Designing a helical minibinder against elongation factor 1-beta

A protein surface that mixes greasy side chains, charged groups and exposed backbone poses an awkward problem. A binder has to cover the nonpolar parts closely, yet any polar group it cuts off from water needs a new partner. The site considered here, made of strands and loops on elongation factor 1-beta from Thermoplasmatales, is such a surface.

The target sequence, which may be one domain of the protein: MVQLRILPESVDVNLKDLRVAITASIEKLCTINEVKEEEIGFGLSALLFSVIVPDEEGKIDSVENAISSVKNVSQVDTRDVTLI

The starting design, a 93-residue minibinder with three helices: SEADEFIKKAYEYLEELIEEAAELKKKRKGSGSLESRANKELLQKMEDFLHIIELYFKKFKKQGISEEQEEKLKNLLIRIRRLIKNFKRFISQ

A model of the two together, with the target as the first chain:
């Protein structure tokens, strides 16, 4: 399982719309297990996508590239999440 | 103004981050994995704060700000970047 942390490009970005756009960009590339909002302060939040990505070369990069291409995405950080 | 309110709150938050960094430095790095997690979490807060300042600075510049407000925001960026640099150096020792 992989956790993707996405920061919006401006203070005016609607996180619900951003969530929909990101979902559409990656739903064919991975299984979306969970999506959360993480408050980071000053009225801003990050999006946390927990996804299952095939353990194949280039698949994680493809997901990251897709998200980075979505309008209003400023930053994408990827973390490996081991639930056990 | 909205810019003045943000600047005031942002400088207060910067002081809080400085204090948190000082507290973690007192605990010394070699205490175990929980100390490493605390260091990573604080670094994340610092980097998020830098991003927050950048986004609000962009917003306020579009709205129009005084030279004084712009200078305070620039100084805020300098200070948070320096804090991040120094804290990264600390956790890598």
């Amino acid at each position: 399982m992989v956790q993707l942390r996405i920061l919006p490009e401006s203070v005016d970005v609607n996180l619900k719309d951003l969530r929909v756009a990101i979902t559409a960009s990656i739903e064919k590339l991975c299984t979306i297990n969970e999506v959360k909002e993480e408050e980071i302060g000053f009225g801003l939040s990050a999006l946390l996508f927990s996804v299952i990505v095939p353990d194949e070369e280039g698949k994680i990069d493809s997901v990251e590239n897709a998200i980075s291409s979505v309008k209003n995405v400023s930053q994408v950080d990827t973390r490996d999440v081991t639930l056990i | 103004s909205e810019a003045d309110e943000f600047i005031k709150k942002a400088y207060e938050y910067l002081e809080e981050l400085i204090e948190e960094a000082a507290e973690l430095k007192k605990k010394r790095k070699g205490s175990g994995s929980l100390e490493s997690r605390a260091n990573k979490e604080l670094l994340q807060k610092m980097e998020d704060f830098l991003h927050i300042i950048e986004l609000y600075f962009k917003k306020f510049k579009k709205q129009g700000i005084s030279e004084e407000q712009e200078e305070k925001l620039k100084n805020l960026l300098i200070r948070i970047r320096r804090l991040i640099k120094n804290f990264k150096r600390f956790i890598s020792q």

The target offers hydrophobic surface at Leu7, Val11, Ile40, Phe42 and Leu44, with charges nearby at Arg5, Glu9 and Asp12. The binder lays helix 2 across this site, while helix 1 meets target Phe42. Each round changes the current lead, meaning the best design so far, and is judged against it. Every structure and binding outcome here comes from computational prediction, and none has been measured.

Round 1. D48R, in helix 2, makes the design far less likely to bind, by the model. Binder Asp48 forms a salt bridge with target Arg5 and rests against target Ile40, whereas the arginine variant cannot be placed reliably on the target. Facing one positive charge with another is a likely cause. The starting design remains the current lead.

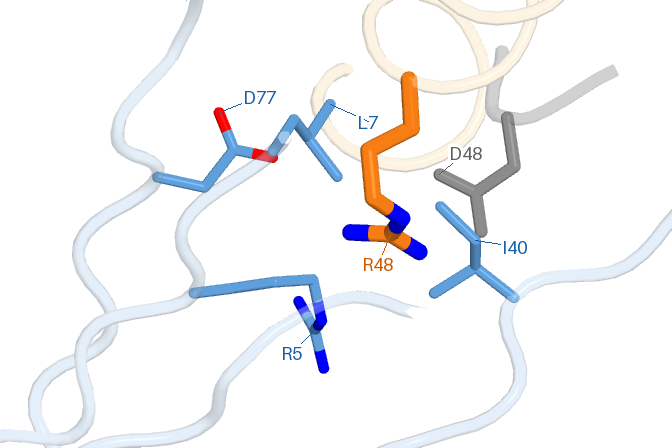
D48R is shown with the old side chain in gray, the new one in orange, and target Arg5, Leu7, Ile40 and Asp77 in blue. Only one of the repeated predictions is pictured each time, with dashes for its possible hydrogen bonds; a bond that most other predictions lack is treated as absent in the text.

Round 2. H51F, also in helix 2, is favored by the calculation. The histidine touches target Leu7 and hydrogen bonds to the backbone of target Pro8. Phenylalanine gives up that bond but lies against the target's Leu7, Pro8, Ile40 and Ser74, which suggests that a nonpolar ring suits this largely hydrophobic patch. Binder Gln44 also trades contact with target Arg5 for a hydrogen bond to target Arg79. This variant becomes the current lead.

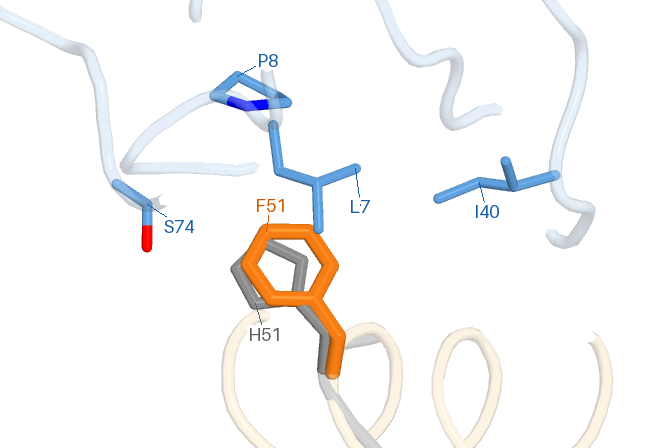
H51F is shown among target Leu7, Pro8, Ile40 and Ser74.

Round 3. Together, Q44W, D48Q, F49Y and L55V are strongly disfavored by the calculation. In the current lead, these helix 2 positions reach across the site, from target Arg79 and Arg5 to Phe42 and the Glu9 to Val11 loop. The variant has no dependable bound arrangement to inspect. Neutralizing binder Asp48 is one plausible cost, but it cannot be separated from the other changes, and all are dropped.

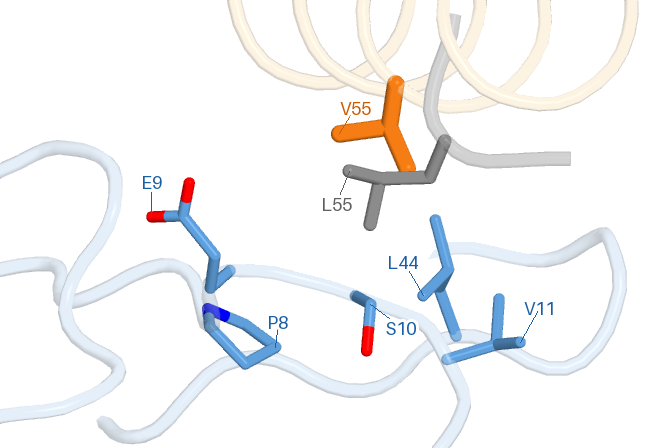
L55V appears beside target Pro8, Glu9, Ser10, Val11 and Leu44.

Round 4. With K9Y, Q44E, D48Y and L55M, the model finds binding much less likely. Binder Tyr48 replaces the aspartate's salt bridge with hydrogen bonds to target Arg5 and Glu38. Binder Glu44 now pairs with that arginine, but sits close to the like charge of target Glu38. Met55 keeps only target Ser10 from the loop that leucine covers, while binder position 9 still just grazes target Phe42. Moving the acid does not appear to compensate in this combination, and the current lead stands.

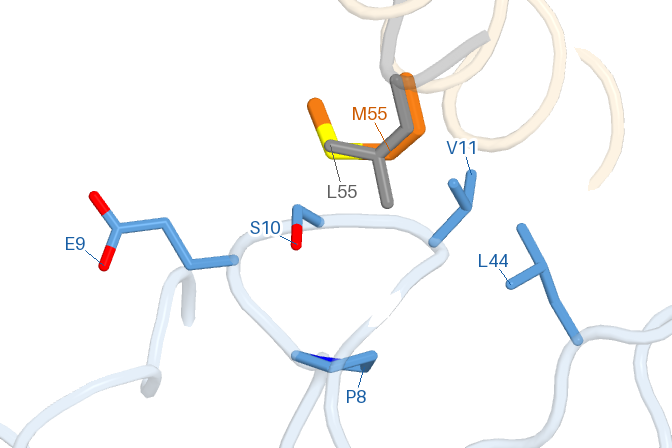
L55M is drawn with target Pro8 through Val11 and Leu44.

Round 5. A10L, in helix 1, leaves the design about as likely to bind, by the model. Alanine and leucine both touch target Phe42, so the extra bulk finds no new partner. Elsewhere, binder Tyr56 settles against the same residue, and binder Lys58 loses its hydrogen bond to the backbone of target Glu9. The substitution is not kept.

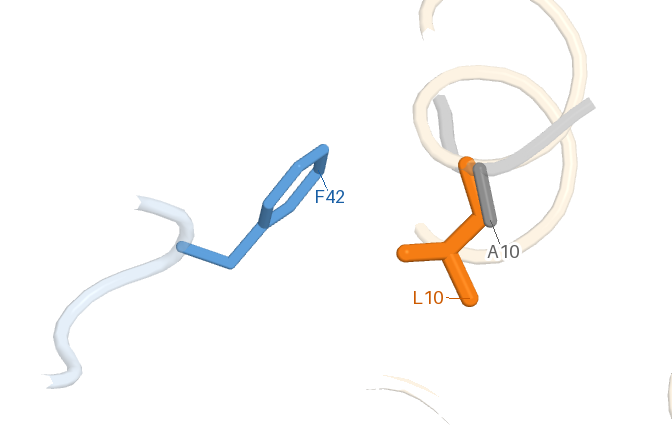
A10L sits next to target Phe42.

Round 6. The calculation disfavors F51W. Tryptophan retains contact with target Leu7, Pro8 and Ile40, and reaches target Leu44 in place of Ser74. Such similar contacts do not explain the decline, though the larger double ring may fit the patch less comfortably. The binder keeps Phe51.

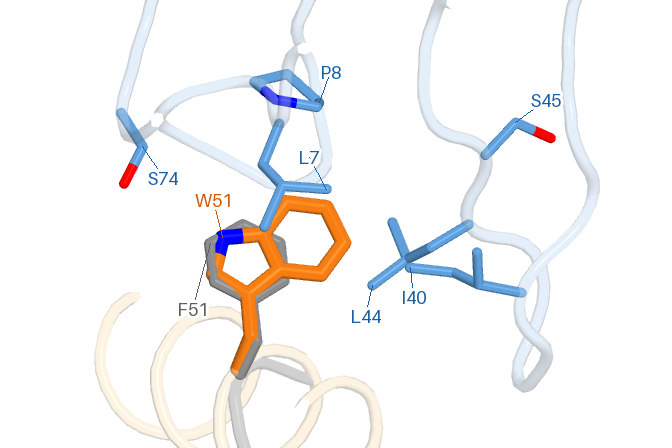
F51W is shown with target Leu7, Pro8, Ile40, Leu44 and Ser74.

Round 7. Combining A10L, F49V, Y56L and K59R makes binding far less likely, by the model. Binder Leu10 still meets target Phe42, but Val49 no longer reaches it. Leu56 loses the tyrosine's contacts with target Val11 and Leu44, along with its hydrogen bond to the Phe42 backbone, and binder Arg59 only brushes that valine. Binder Ile52 also loses touch with target Gly41 and Leu44. Shrinking two aromatic side chains probably leaves this area poorly covered, although neither change is tested alone. The set is discarded.

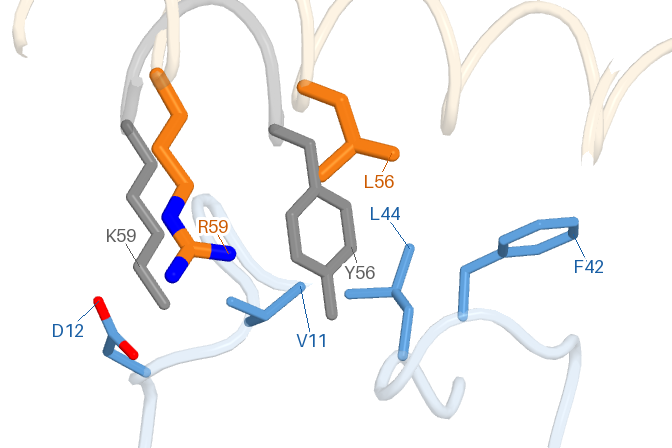
Y56L and K59R appear with target Val11, Asp12, Phe42 and Leu44.

Round 8. Combining E15G, Y56W, L73I and N75D makes binding more likely, by the model. Of these binder positions, only 56 steadily touches the target; 15 is in helix 1, and 73 and 75 are in helix 3. Like tyrosine, tryptophan offers an aromatic surface and a hydrogen bond donor. It keeps target Val11 and the bond to the target's Phe42 backbone, though it gives up Leu44. Binder Lys9 also comes to rest on target Phe42. Trp56 is a plausible contributor, but its effect is not isolated. All four substitutions enter the current lead.

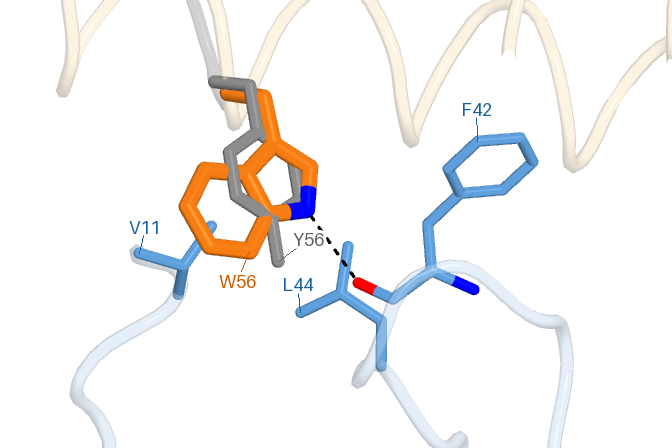
Y56W is drawn beside target Val11, Phe42 and Leu44.

Round 9. A variant carrying A10W, Q44W, D48V and K59Y is heavily disfavored by the calculation. Binder Trp10 lies against target Phe42, and Trp44 exchanges the hydrogen bond to target Arg79 for contact with target Arg5 and Asp77. Binder Val48 keeps target Ile40 but cannot form the salt bridge to Arg5. The current lead's Lys59 touches target Val11 and pairs with target Asp12, and tyrosine does neither. Added nonpolar bulk seems a poor exchange for these charge pairs, and nothing is carried forward.

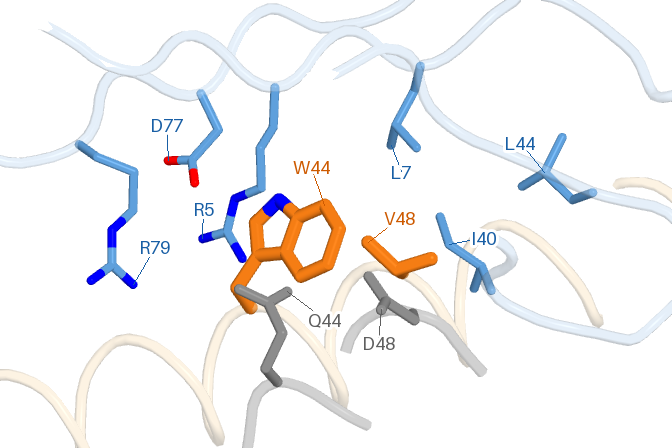
Q44W and D48V are shown near target Arg5, Ile40, Asp77 and Arg79.

Round 10. K9D, I18T, I53L and K58A are, as a group, neither favored nor disfavored by the calculation. Binder Asp9 touches target Phe42 as the lysine does, and binder positions 18 and 53 have no lasting target contact. Ala58 loses the hydrogen bond to the backbone of target Glu9, hinting that this bond is dispensable. The current lead is unchanged.

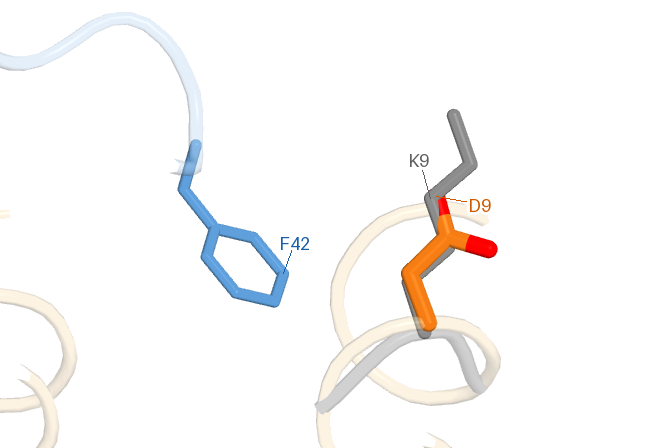
K9D appears alongside target Phe42.

Round 11. The model rates a design with F51Y, I52L, L55Y and K59R much less likely to bind. Binder Tyr51 adds hydrogen bonds to target Ser74 and the Pro8 backbone. Tyr55 bonds to the backbone of target Val11 but gives up target Glu9 and Leu44. Binder Leu52 keeps the isoleucine's partners, while Arg59 holds the salt bridge to target Asp12 and loses Val11. The new hydrogen bonds may not repay the cost of taking polar groups out of water and disturbing the nonpolar fit. None of these changes is adopted.

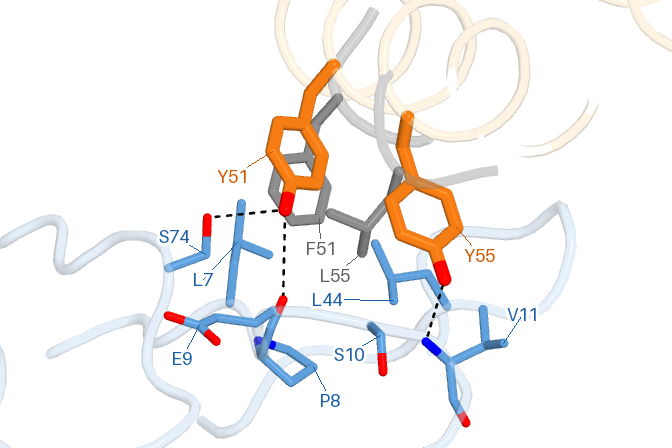
F51Y and L55Y are drawn with target Leu7 through Val11, Leu44 and Ser74.

Round 12. On its own, I52L is disfavored by the calculation. Both isomers touch target Ile40, Gly41, Phe42 and Leu44, but with leucine present, binder Phe51 loses target Pro8 and binder Trp56 gains contact with target Phe42. Moving the side chain's branch point may subtly change how helix 2 is seated, which could also contribute to the result of round 11. Ile52 stays in the binder.

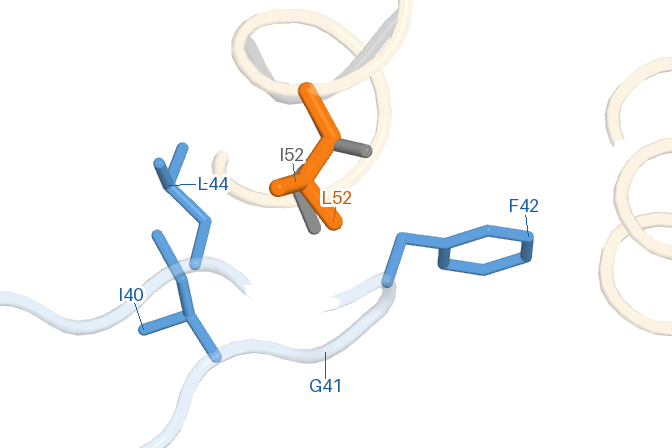
I52L is shown against target Ile40, Gly41, Phe42 and Leu44.

Round 13. A10Y lowers the modelled likelihood of binding. The current lead's Ala10 only skims target Phe42, whereas tyrosine makes fuller contact, so the contacts do not account for the result. Since leucine makes little difference here in round 5, enlarging this position shows no sign of helping. Alanine is retained.

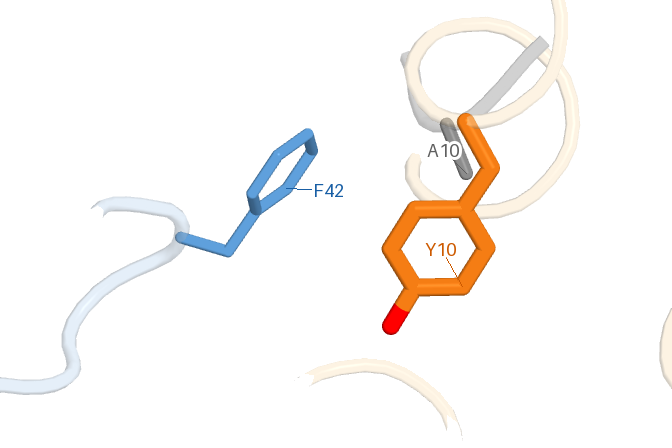
A10Y is drawn next to target Phe42.

Round 14. K8R, in helix 1, makes no appreciable difference to the calculation. Neither side chain has a steady contact with the target, and the positive charge is preserved. The current lead keeps its lysine.

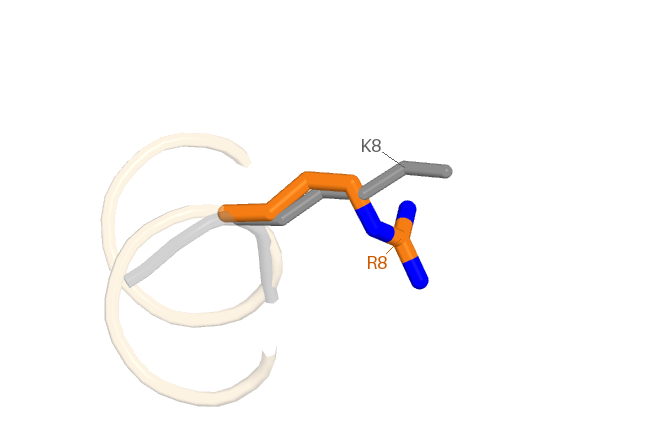
K8R is shown with no target residue close enough to draw.

Round 15. The calculation strongly disfavors the combination of F6L, D48W, F51T and I52H. No reliable complex emerges, so the new contacts are unknown. The original residues supply the salt bridge to target Arg5 and much of the cover for target Leu7, Pro8, Ile40 to Phe42, and Leu44. Removing the acid while making the hydrophobic center more polar probably undermines both kinds of interaction. The variant is set aside.

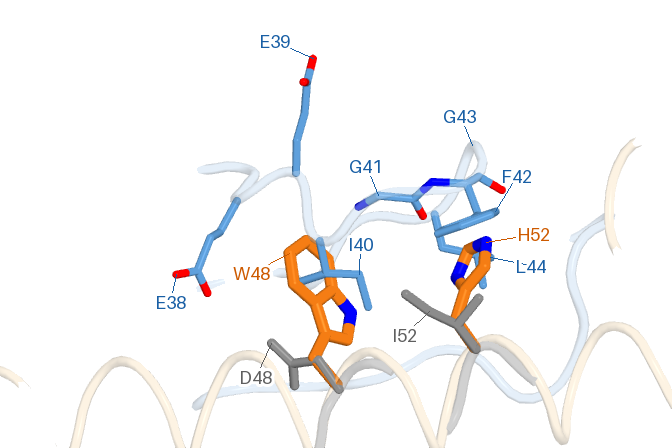
I52H and D48W are laid onto the earlier design's pose, beside target Glu38 through Leu44.

Round 16. With S92A, binding is about equally likely, by the model. This position at the end of helix 3 makes no regular target contact as either residue, so the lost hydroxyl has no apparent role at the interface. Serine remains.

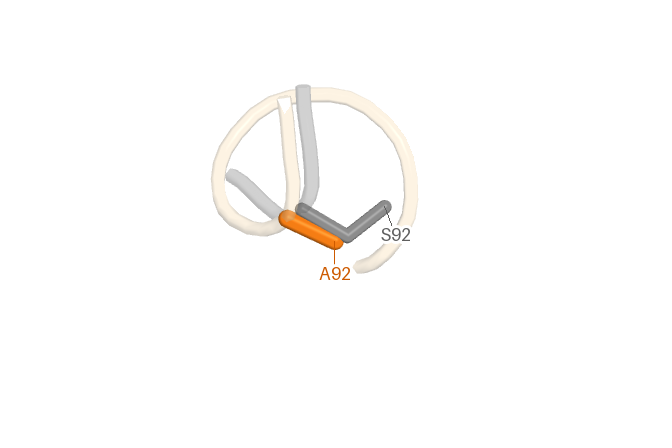
S92A appears without any target residue in drawing range.

Round 17. N86D leaves the computed prospect of binding essentially unchanged. It adds a negative charge to helix 3, but neither the amide nor the acid engages the target steadily. The substitution is not taken up.

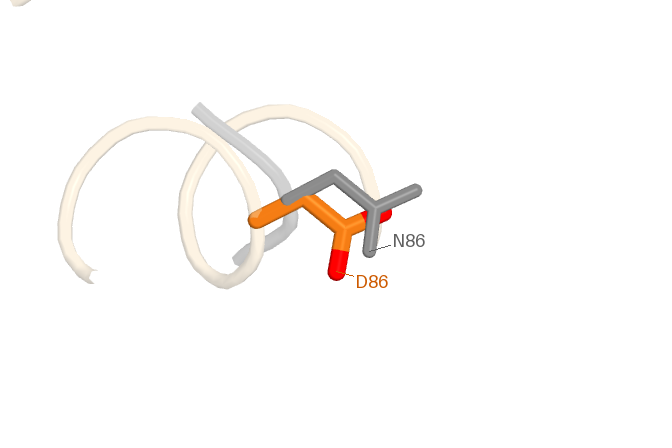
N86D is pictured with no target residue near enough to include.

The best design overall is the one from round 8, which carries E15G, H51F, Y56W, L73I and N75D. By the model, it is more likely to bind than the starting design, and its interface is predicted with confidence.

Its sequence: SEADEFIKKAYEYLGELIEEAAELKKKRKGSGSLESRANKELLQKMEDFLFIIELWFKKFKKQGISEEQEEKIKDLLIRIRRLIKNFKRFISQ

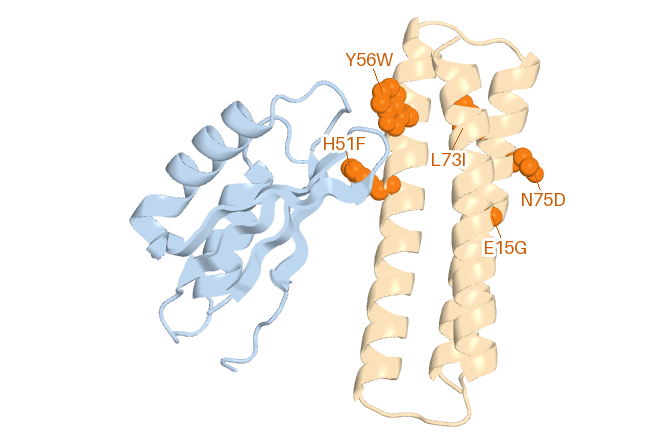
The whole final complex is shown with the target in pale blue, the binder in pale orange, and side chains that differ from the start as orange spheres.

Against this target, the predictions favor a helix with a closely fitted nonpolar center. At binder position 51, over target Leu7 and Pro8, phenylalanine is preferred to histidine or tryptophan. At 52, over target Ile40, Gly41, Phe42 and Leu44, isoleucine is preferred to leucine. Binder Leu55 covers the target's Glu9 to Val11 loop, and position 56 appears to suit a large aromatic that can donate a hydrogen bond to the backbone of target Phe42. The binder's Phe6, Lys9, Tyr13 and Phe49 gather around that same phenylalanine, though their separate contributions are untested.

Around this center, the predictions favor complementary polar groups: binder Asp48 for target Arg5 and, on weaker evidence, Lys59 for target Asp12 and Gln44 for target Arg79. Every variant lacking Asp48 is strongly disfavored, although only the charge reversal is tested alone. The calculations argue against a positive charge at binder position 48, tyrosine at 10, and combinations that shrink the aromatics at 49 and 56 or make the center more polar. Extra bulk and extra hydrogen bonds do not reliably improve predicted binding, which seems to depend more on matching the shape and charge of each part of the site.